# Fitting a minibinder to a peptidoglycan binding-like protein

How do you bind a surface where aromatic rings lie among charged side chains? Covering the rings shelters them from water, but covering a charge is costly unless it finds a polar partner. This site, on a peptidoglycan binding-like domain-containing protein from Cyanophyceae, poses both problems at once.

Target sequence: MVRVIPYLLHRPTLELGASREEVKQMQKILNQRLSELDTASSFPQNVAETGYFNQNTLVAVKYLQCLTFLPIDGIVGPKTWAFLCEGPASLPRLHVGTASSVVKAVQEALRYAGYYFGAVDGVFQQKTAAAVKDFQVSCQMTADGVINPQTWKALIKLDAHAKYCYVNMIDSCYEKHEHWDGSFSYVNWHN

The 92-residue starting binder: NKIFKFLTDVEIMKAIIDFLVRVLNPQVERIIKKKKENGENHQEEADELIREGQEILDEYEKIKDFILKVDPELAKKADDAKKKNEELIALN

Backbone model:
Amino acid sequence: MVRVIPYLLHRPTLELGASREEVKQMQKILNQRLSELDTASSFPQNVAETGYFNQNTLVAVKYLQCLTFLPIDGIVGPKTWAFLCEGPASLPRLHVGTASSVVKAVQEALRYAGYYFGAVDGVFQQKTAAAVKDFQVSCQMTADGVINPQTWKALIKLDAHAKYCYVNMIDSCYEKHEHWDGSFSYVNWHN
Amino acid sequence: NKIFKFLTDVEIMKAIIDFLVRVLNPQVERIIKKKKENGENHQEEADELIREGQEILDEYEKIKDFILKVDPELAKKADDAKKKNEELIALN
Repeated sequence: MVRVIPYLLHRPTLELGASREEVKQMQKILNQRLSELDTASSFPQNVAETGYFNQNTLVAVKYLQCLTFLPIDGIVGPKTWAFLCEGPASLPRLHVGTASSVVKAVQEALRYAGYYFGAVDGVFQQKTAAAVKDFQVSCQMTADGVINPQTWKALIKLDAHAKYCYVNMIDSCYEKHEHWDGSFSYVNWHN
Repeated sequence: NKIFKFLTDVEIMKAIIDFLVRVLNPQVERIIKKKKENGENHQEEADELIREGQEILDEYEKIKDFILKVDPELAKKADDAKKKNEELIALN
């Protein structure tokens, strides 16, 4: 079944601790997006749709933000809402001349995926465009070196990028807990 | 009165070793291949990726005996990845 997210009347900024109907709406949409984008992991991608923005919701929001090249702040602001509701069409068009943290994140993803060998400097120049062209060719797309919604959709699903986001999520969101035998586990300490 | 949710060391280490095996080591190999075939030099990038891999292996070594007891296949995968990392350092 195709999930339809019609126009939402309100898109308030949501963050840890919020308790309201829009949190529940966001949690439902978030679960749908993660099921579409993620290559499946045992880590929580199925957030309880309670209307309370708890620690598990925070982790899932940060994971989505990493996957979709958004700022990883755990806050559902206008850019995160736009992606949740509109998908890859909400992401900026990137081309030679663009300089931003989004470009830096894309360069990193292409670096891990084996397409980019230049500096990860957030400046979209000829080496970045060449890497994007090579990526577009491998995906059987028009290889114009411009990141449009179709290219965004493919970038989000890069295996190396998803693996990076999963490892980054573990490292940034969970507290390491050492066991008596020298082993360790990670814990979510906010419950 | 804290409530803890635990990920096992095995699950975390599986993800981290998988990143080393499928992302970091292959990228170093690609850089070495480009230098050998085309004379393209990406030494600084290779060095950075190798350091990332060594950090992962350092974490593995801290719990190696535990992993060997509970998941021998993961221990072998990690040991093979370490050997590959050492080979790549020698070639780089």

All structures and binding changes here are a computer model's predictions, not laboratory observations. Each variant is built on the best design so far, the incumbent, and compared with it.

## 1. What does Phe19Met do in the binder's first helix?

Predicted affinity falls sharply, and the starting design stays. Phe19 rests against the target's Tyr112, Lys163 and Tyr164. With methionine, the model cannot place the binder reliably, so there are no new contacts to inspect. A flexible chain is probably a poor substitute for a broad, rigid ring among these tyrosines.

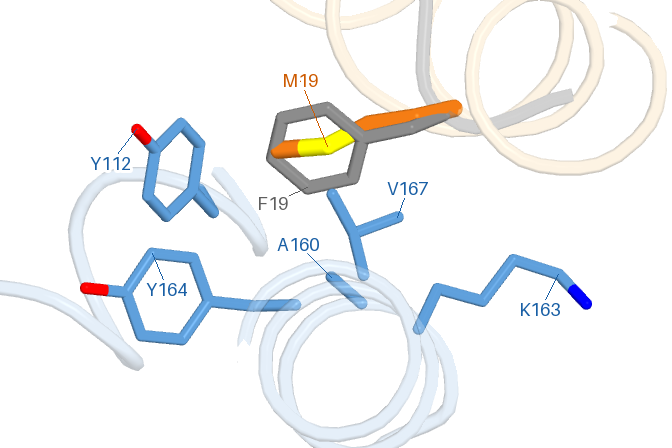
Phe19Met beside target Tyr112, Lys163 and Tyr164, with the old side chain gray, the new one orange and target residues blue. The close-ups each come from a single predicted structure, whose polar contacts are dashed; a bond that most other predictions lack is treated as absent in the text.

## 2. How does Glu48Trp fare in the second helix?

It scores about level with the incumbent and is not kept. Glu48 forms a salt bridge with target Arg111, whereas tryptophan lies against that arginine and neighboring Tyr112. The binder's Glu52 also loses its bridge to Arg111. Added packing may offset the lost charge pairs, or neither may count for much.

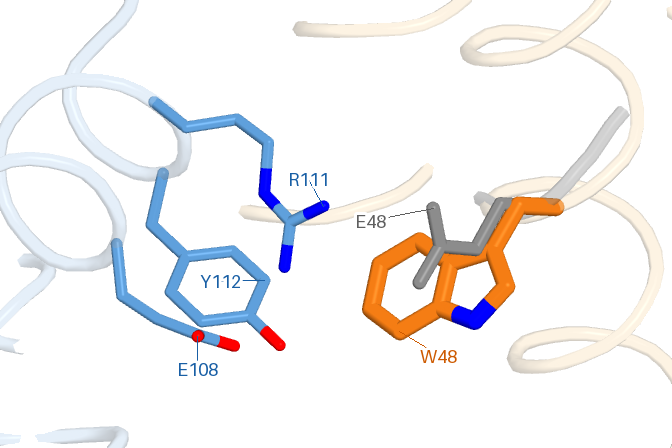
Glu48Trp with target Glu108, Arg111 and Tyr112.

## 3. What about Glu48Ala at the same position?

Predicted affinity hardly moves, so Glu48 remains. Alanine gives up the salt bridge to target Arg111 and makes no lasting contact in return. The bridge therefore seems dispensable, perhaps because water serves both charges nearly as well.

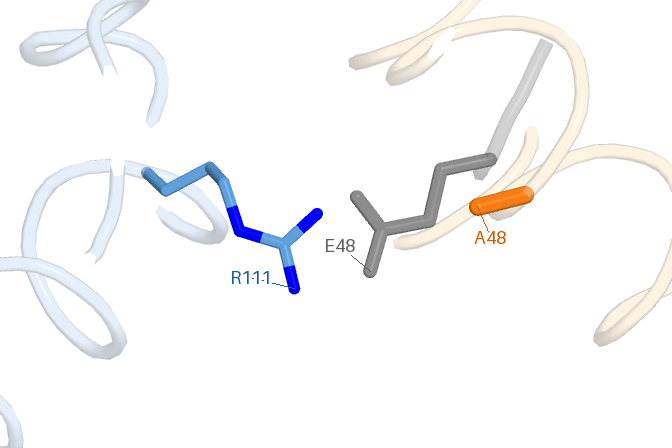
Glu48Ala with target Arg111.

## 4. What follows from Val23Leu in the first helix?

The modelled interface deteriorates badly, and the edit is dropped. Val23 sits one turn from Phe19, against target Tyr112 and Ala160. Leucine adds just one carbon, yet no dependable bound arrangement emerges. Its fork lies farther from the backbone and may be an awkward shape here, though no contacts are available to confirm that.

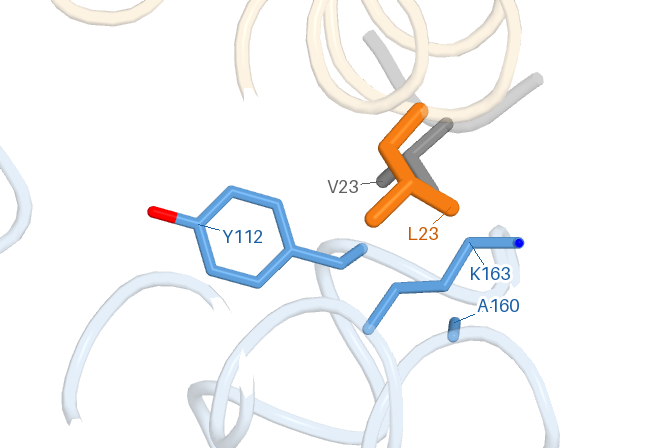
Val23Leu with target Tyr112, Ala160 and Lys163.

## 5. How does Ile16Lys, also in the first helix, compare?

Predicted affinity is far higher, making this variant the incumbent. Ile16 has no consistent partner on the target. Lysine lays its hydrocarbon stem against target Val167 and pairs its charged tip with target Asp171. That double role plausibly explains the gain, which comes even though binder Glu59 loses its salt bridge to target Lys176.

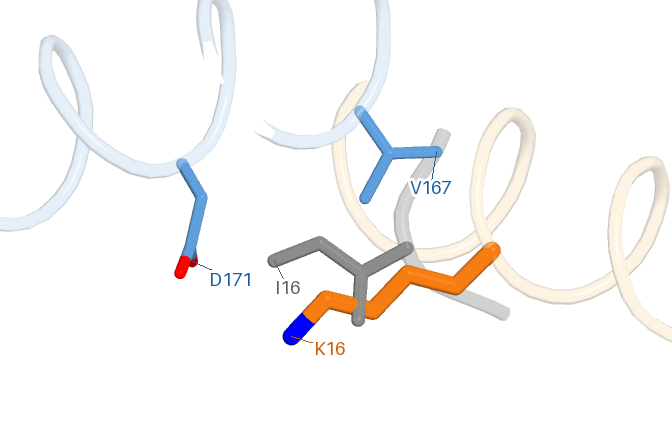
Ile16Lys with target Val167 and Asp171.

## 6. What do Asp9Val/Val23Met do together?

These first-helix edits leave predicted affinity about the same, and neither is retained. Asp9 has no stable contact in the incumbent, while valine meets target Phe184 and Ser185. Met23 keeps valine's contacts with target Ala160 and Lys163 but trades Tyr112 for Asp159, and the binder shifts.

Unbranched methionine may adapt where leucine cannot, so size alone is unlikely to govern position 23. The two edits could also mask each other's effects.

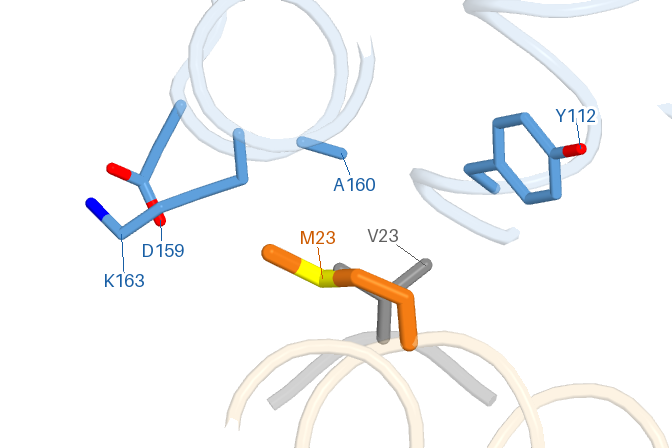
Val23Met with target Tyr112, Asp159, Ala160 and Lys163.

## 7. What happens when Arg22Asp reverses a first-helix charge?

Predicted affinity rises, and the edit is carried forward. Arg22 holds a positive charge close to the target's equally positive Lys163. Aspartate still touches that lysine but forms a salt bridge with it, probably turning repulsion into attraction.

The binder also repositions, which may contribute. Its Phe4 reaches target Phe43, Asn56 and Val59, while its Lys16 slips off target Val167.

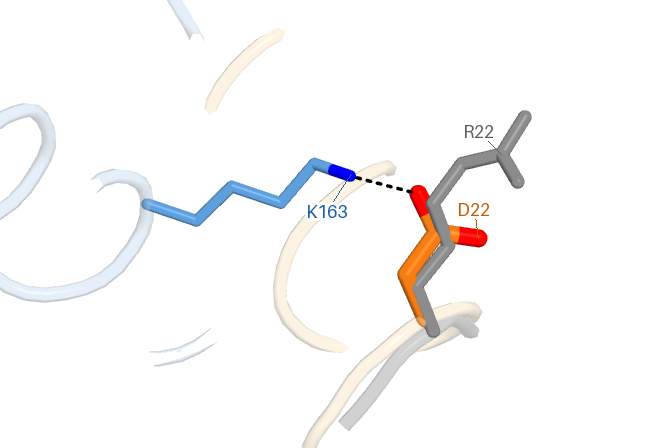
Arg22Asp with target Lys163.

## 8. Where does Phe19Glu/His42Trp rank?

It scores below the incumbent and is set aside. Phe19 by now touches target Tyr112, Lys163, Tyr164 and Val167, of which glutamate keeps only Val167. In the loop after the first helix, Trp42 lies against target Phe117 and Gly118 but lacks histidine's hydrogen bond to the Phe117 backbone.

Losing the ring at position 19 is the likelier cause, given Phe19Met, but this variant cannot separate the two edits.

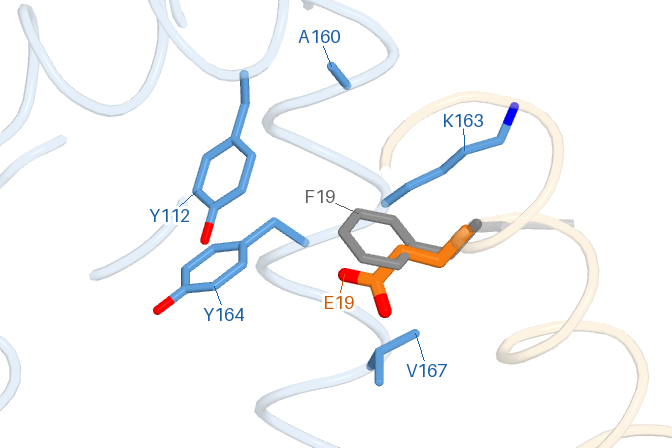
Phe19Glu with target Tyr112, Lys163, Tyr164 and Val167.

## 9. What does Glu59Lys, a second-helix charge reversal, bring?

Predicted affinity is lower, so glutamate stays. In the incumbent, Glu59 again forms a salt bridge with target Lys176, and it also touches the target's Phe184 and hydrogen-bonds to its Tyr186. Lysine holds none of these contacts, plausibly because Lys176 repels it. The binder moves as well, and its Phe4 leaves target Phe43, Val59 and Met169.

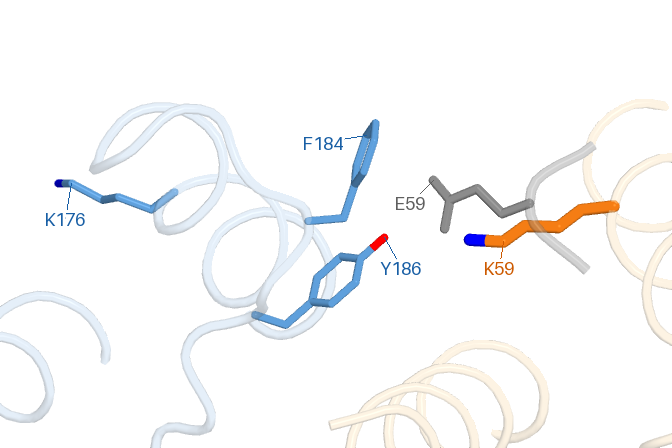
Glu59Lys with target Lys176, Phe184 and Tyr186.

## 10. How does Ile3Ser/Lys5Leu play out in the N-terminal loop?

The modelled interface improves, and both edits join the incumbent. Ile3 leans on target Asn46 and Val47, whereas serine hydrogen-bonds to target Asn56. Lys5 only grazes target Tyr174. Leucine nestles among the target's Gln55, Asn56, Asn188 and His190, with backbone hydrogen bonds to Tyr174 and Asn188.

Between the edits, binder Phe4 exchanges some contacts and gains a backbone hydrogen bond to target Gln45. The whole loop appears better seated, though neither edit can be credited alone.

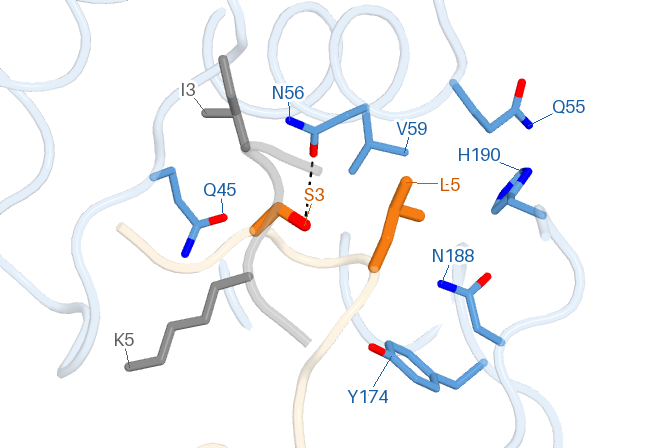
Ile3Ser/Lys5Leu, with the old binder overlaid on the new pose, beside target Gln55, Asn56, Tyr174, Asn188 and His190.

## 11. What is the effect of Lys2Glu in the same loop?

Predicted affinity is essentially unchanged, and Lys2 is retained. Lysine rests on target Phe43, while glutamate only brushes the target loop from Phe43 to Asn46. Neither forms a salt bridge, which may be why the sign of the charge matters little.

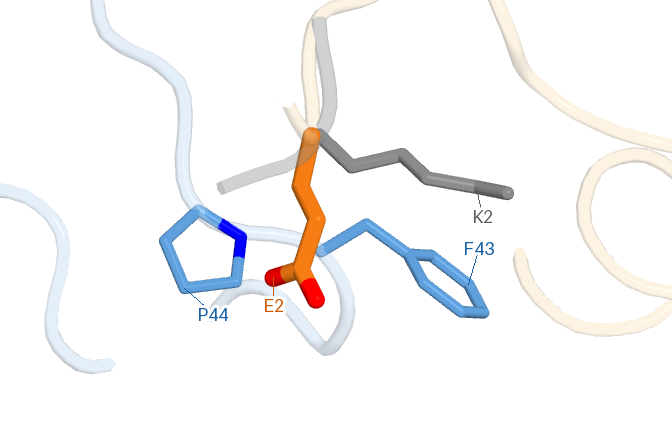
Lys2Glu with target Phe43 and Pro44.

## 12. What comes of Lys34Ala, late in the first helix?

The variant roughly ties with the incumbent, which stays. Alanine loses lysine's contact with target Phe117. The binder's Arg30, Ile31 and His42 also touch that ring, so Lys34 may be redundant.

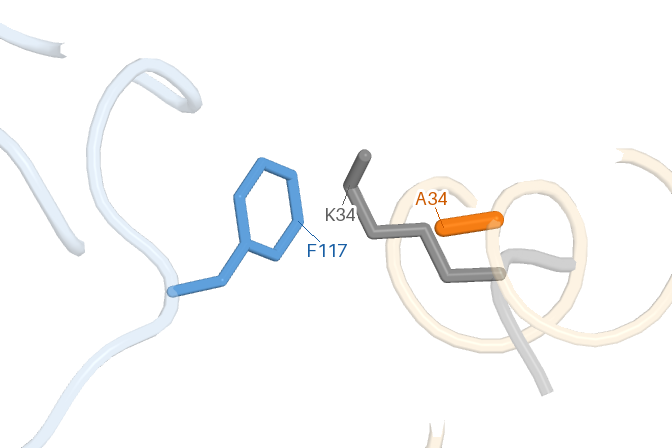
Lys34Ala with target Phe117.

## 13. How does Asn1Val fare at the tip of the chain?

Predicted affinity holds steady, and the edit is not adopted. Asparagine and valine both touch target Asn46. Chain ends are often mobile and exposed, so a greasier side chain may have little to gain.

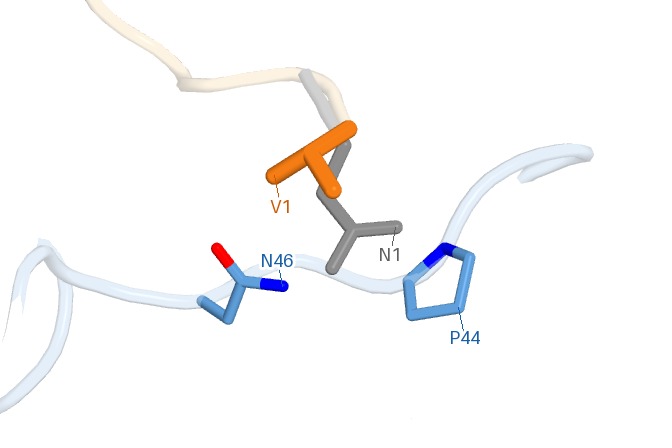
Asn1Val with target Pro44 and Asn46.

## 14. What does His42Gly do between the first two helices?

The variant scores on a par with the incumbent, so histidine remains. Glycine loses both the packing against target Phe117 and the hydrogen bond to its backbone. Elsewhere, binder Glu48 regains a salt bridge to target Arg111 and the N-terminal contacts rearrange. Either these changes compensate, or histidine contributes little.

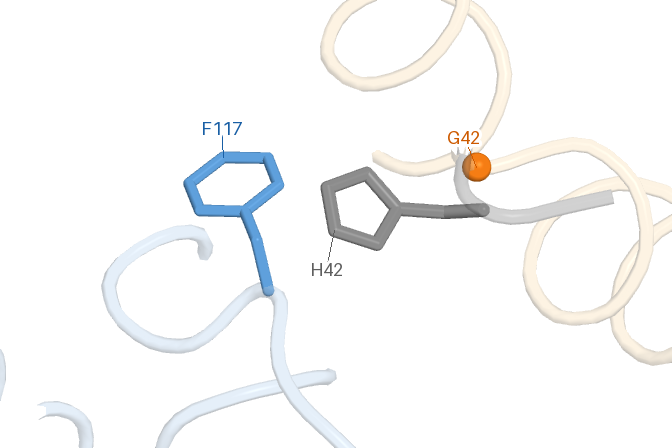
His42Gly with target Phe117.

## 15. What happens when Glu11Asp shortens a first-helix side chain?

There is no clear change in predicted affinity, and Glu11 stays. Aspartate, one carbon shorter, loses glutamate's contact with target Phe43, and binder Glu45 loses its salt bridge to target Arg111. Neither interaction appears decisive.

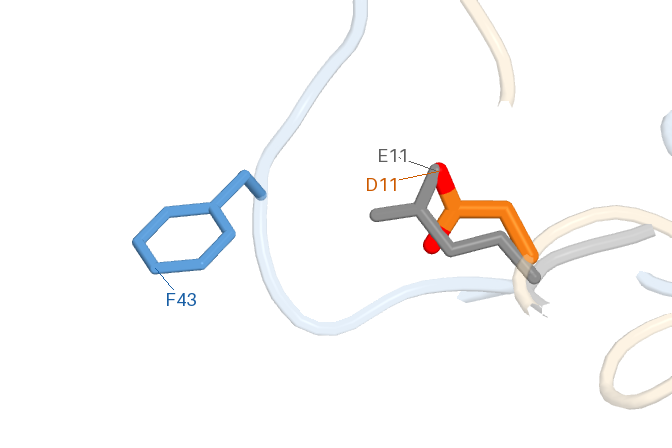
Glu11Asp with target Phe43.

## What this target wants from a binder

The best design carries Ile3Ser/Lys5Leu/Ile16Lys/Arg22Asp. Its interface is modelled with confidence, and its predicted affinity is far higher than the starting binder's.

Final sequence: NKSFLFLTDVEIMKAKIDFLVDVLNPQVERIIKKKKENGENHQEEADELIREGQEILDEYEKIKDFILKVDPELAKKADDAKKKNEELIALN

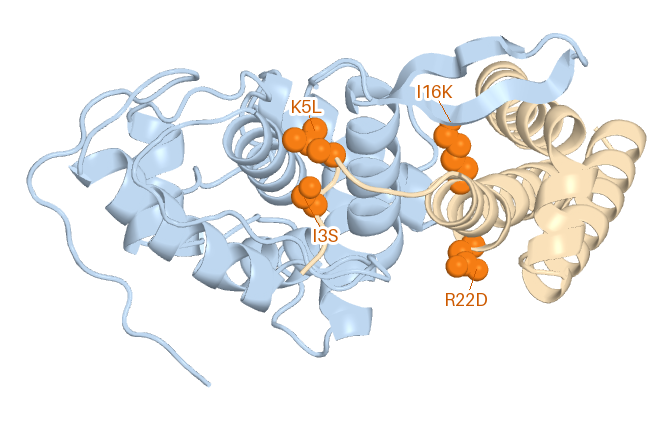
The final complex, with the target pale blue, the binder pale orange and side chains that differ from the start as orange spheres.

The predictions favor a first helix with an aromatic ring at position 19, against target Tyr112 and Tyr164, and a compact valine at 23. Around this core they favor complementary charges: lysine at 16 for target Asp171, aspartate at 22 for target Lys163, and glutamate at 59 for target Lys176. In the N-terminal loop, they prefer a small polar serine at 3 together with a hydrophobic leucine at 5, whose backbone hydrogen-bonds to the target's strands.

They argue against losing the ring at 19, placing leucine at 23, or facing the target's lysines with positive charges at 22 or 59. Binder positions 1, 2, 11, 34, 42 and 48 tolerate the single edits tried, which suggests that a visible contact need not add much to predicted affinity.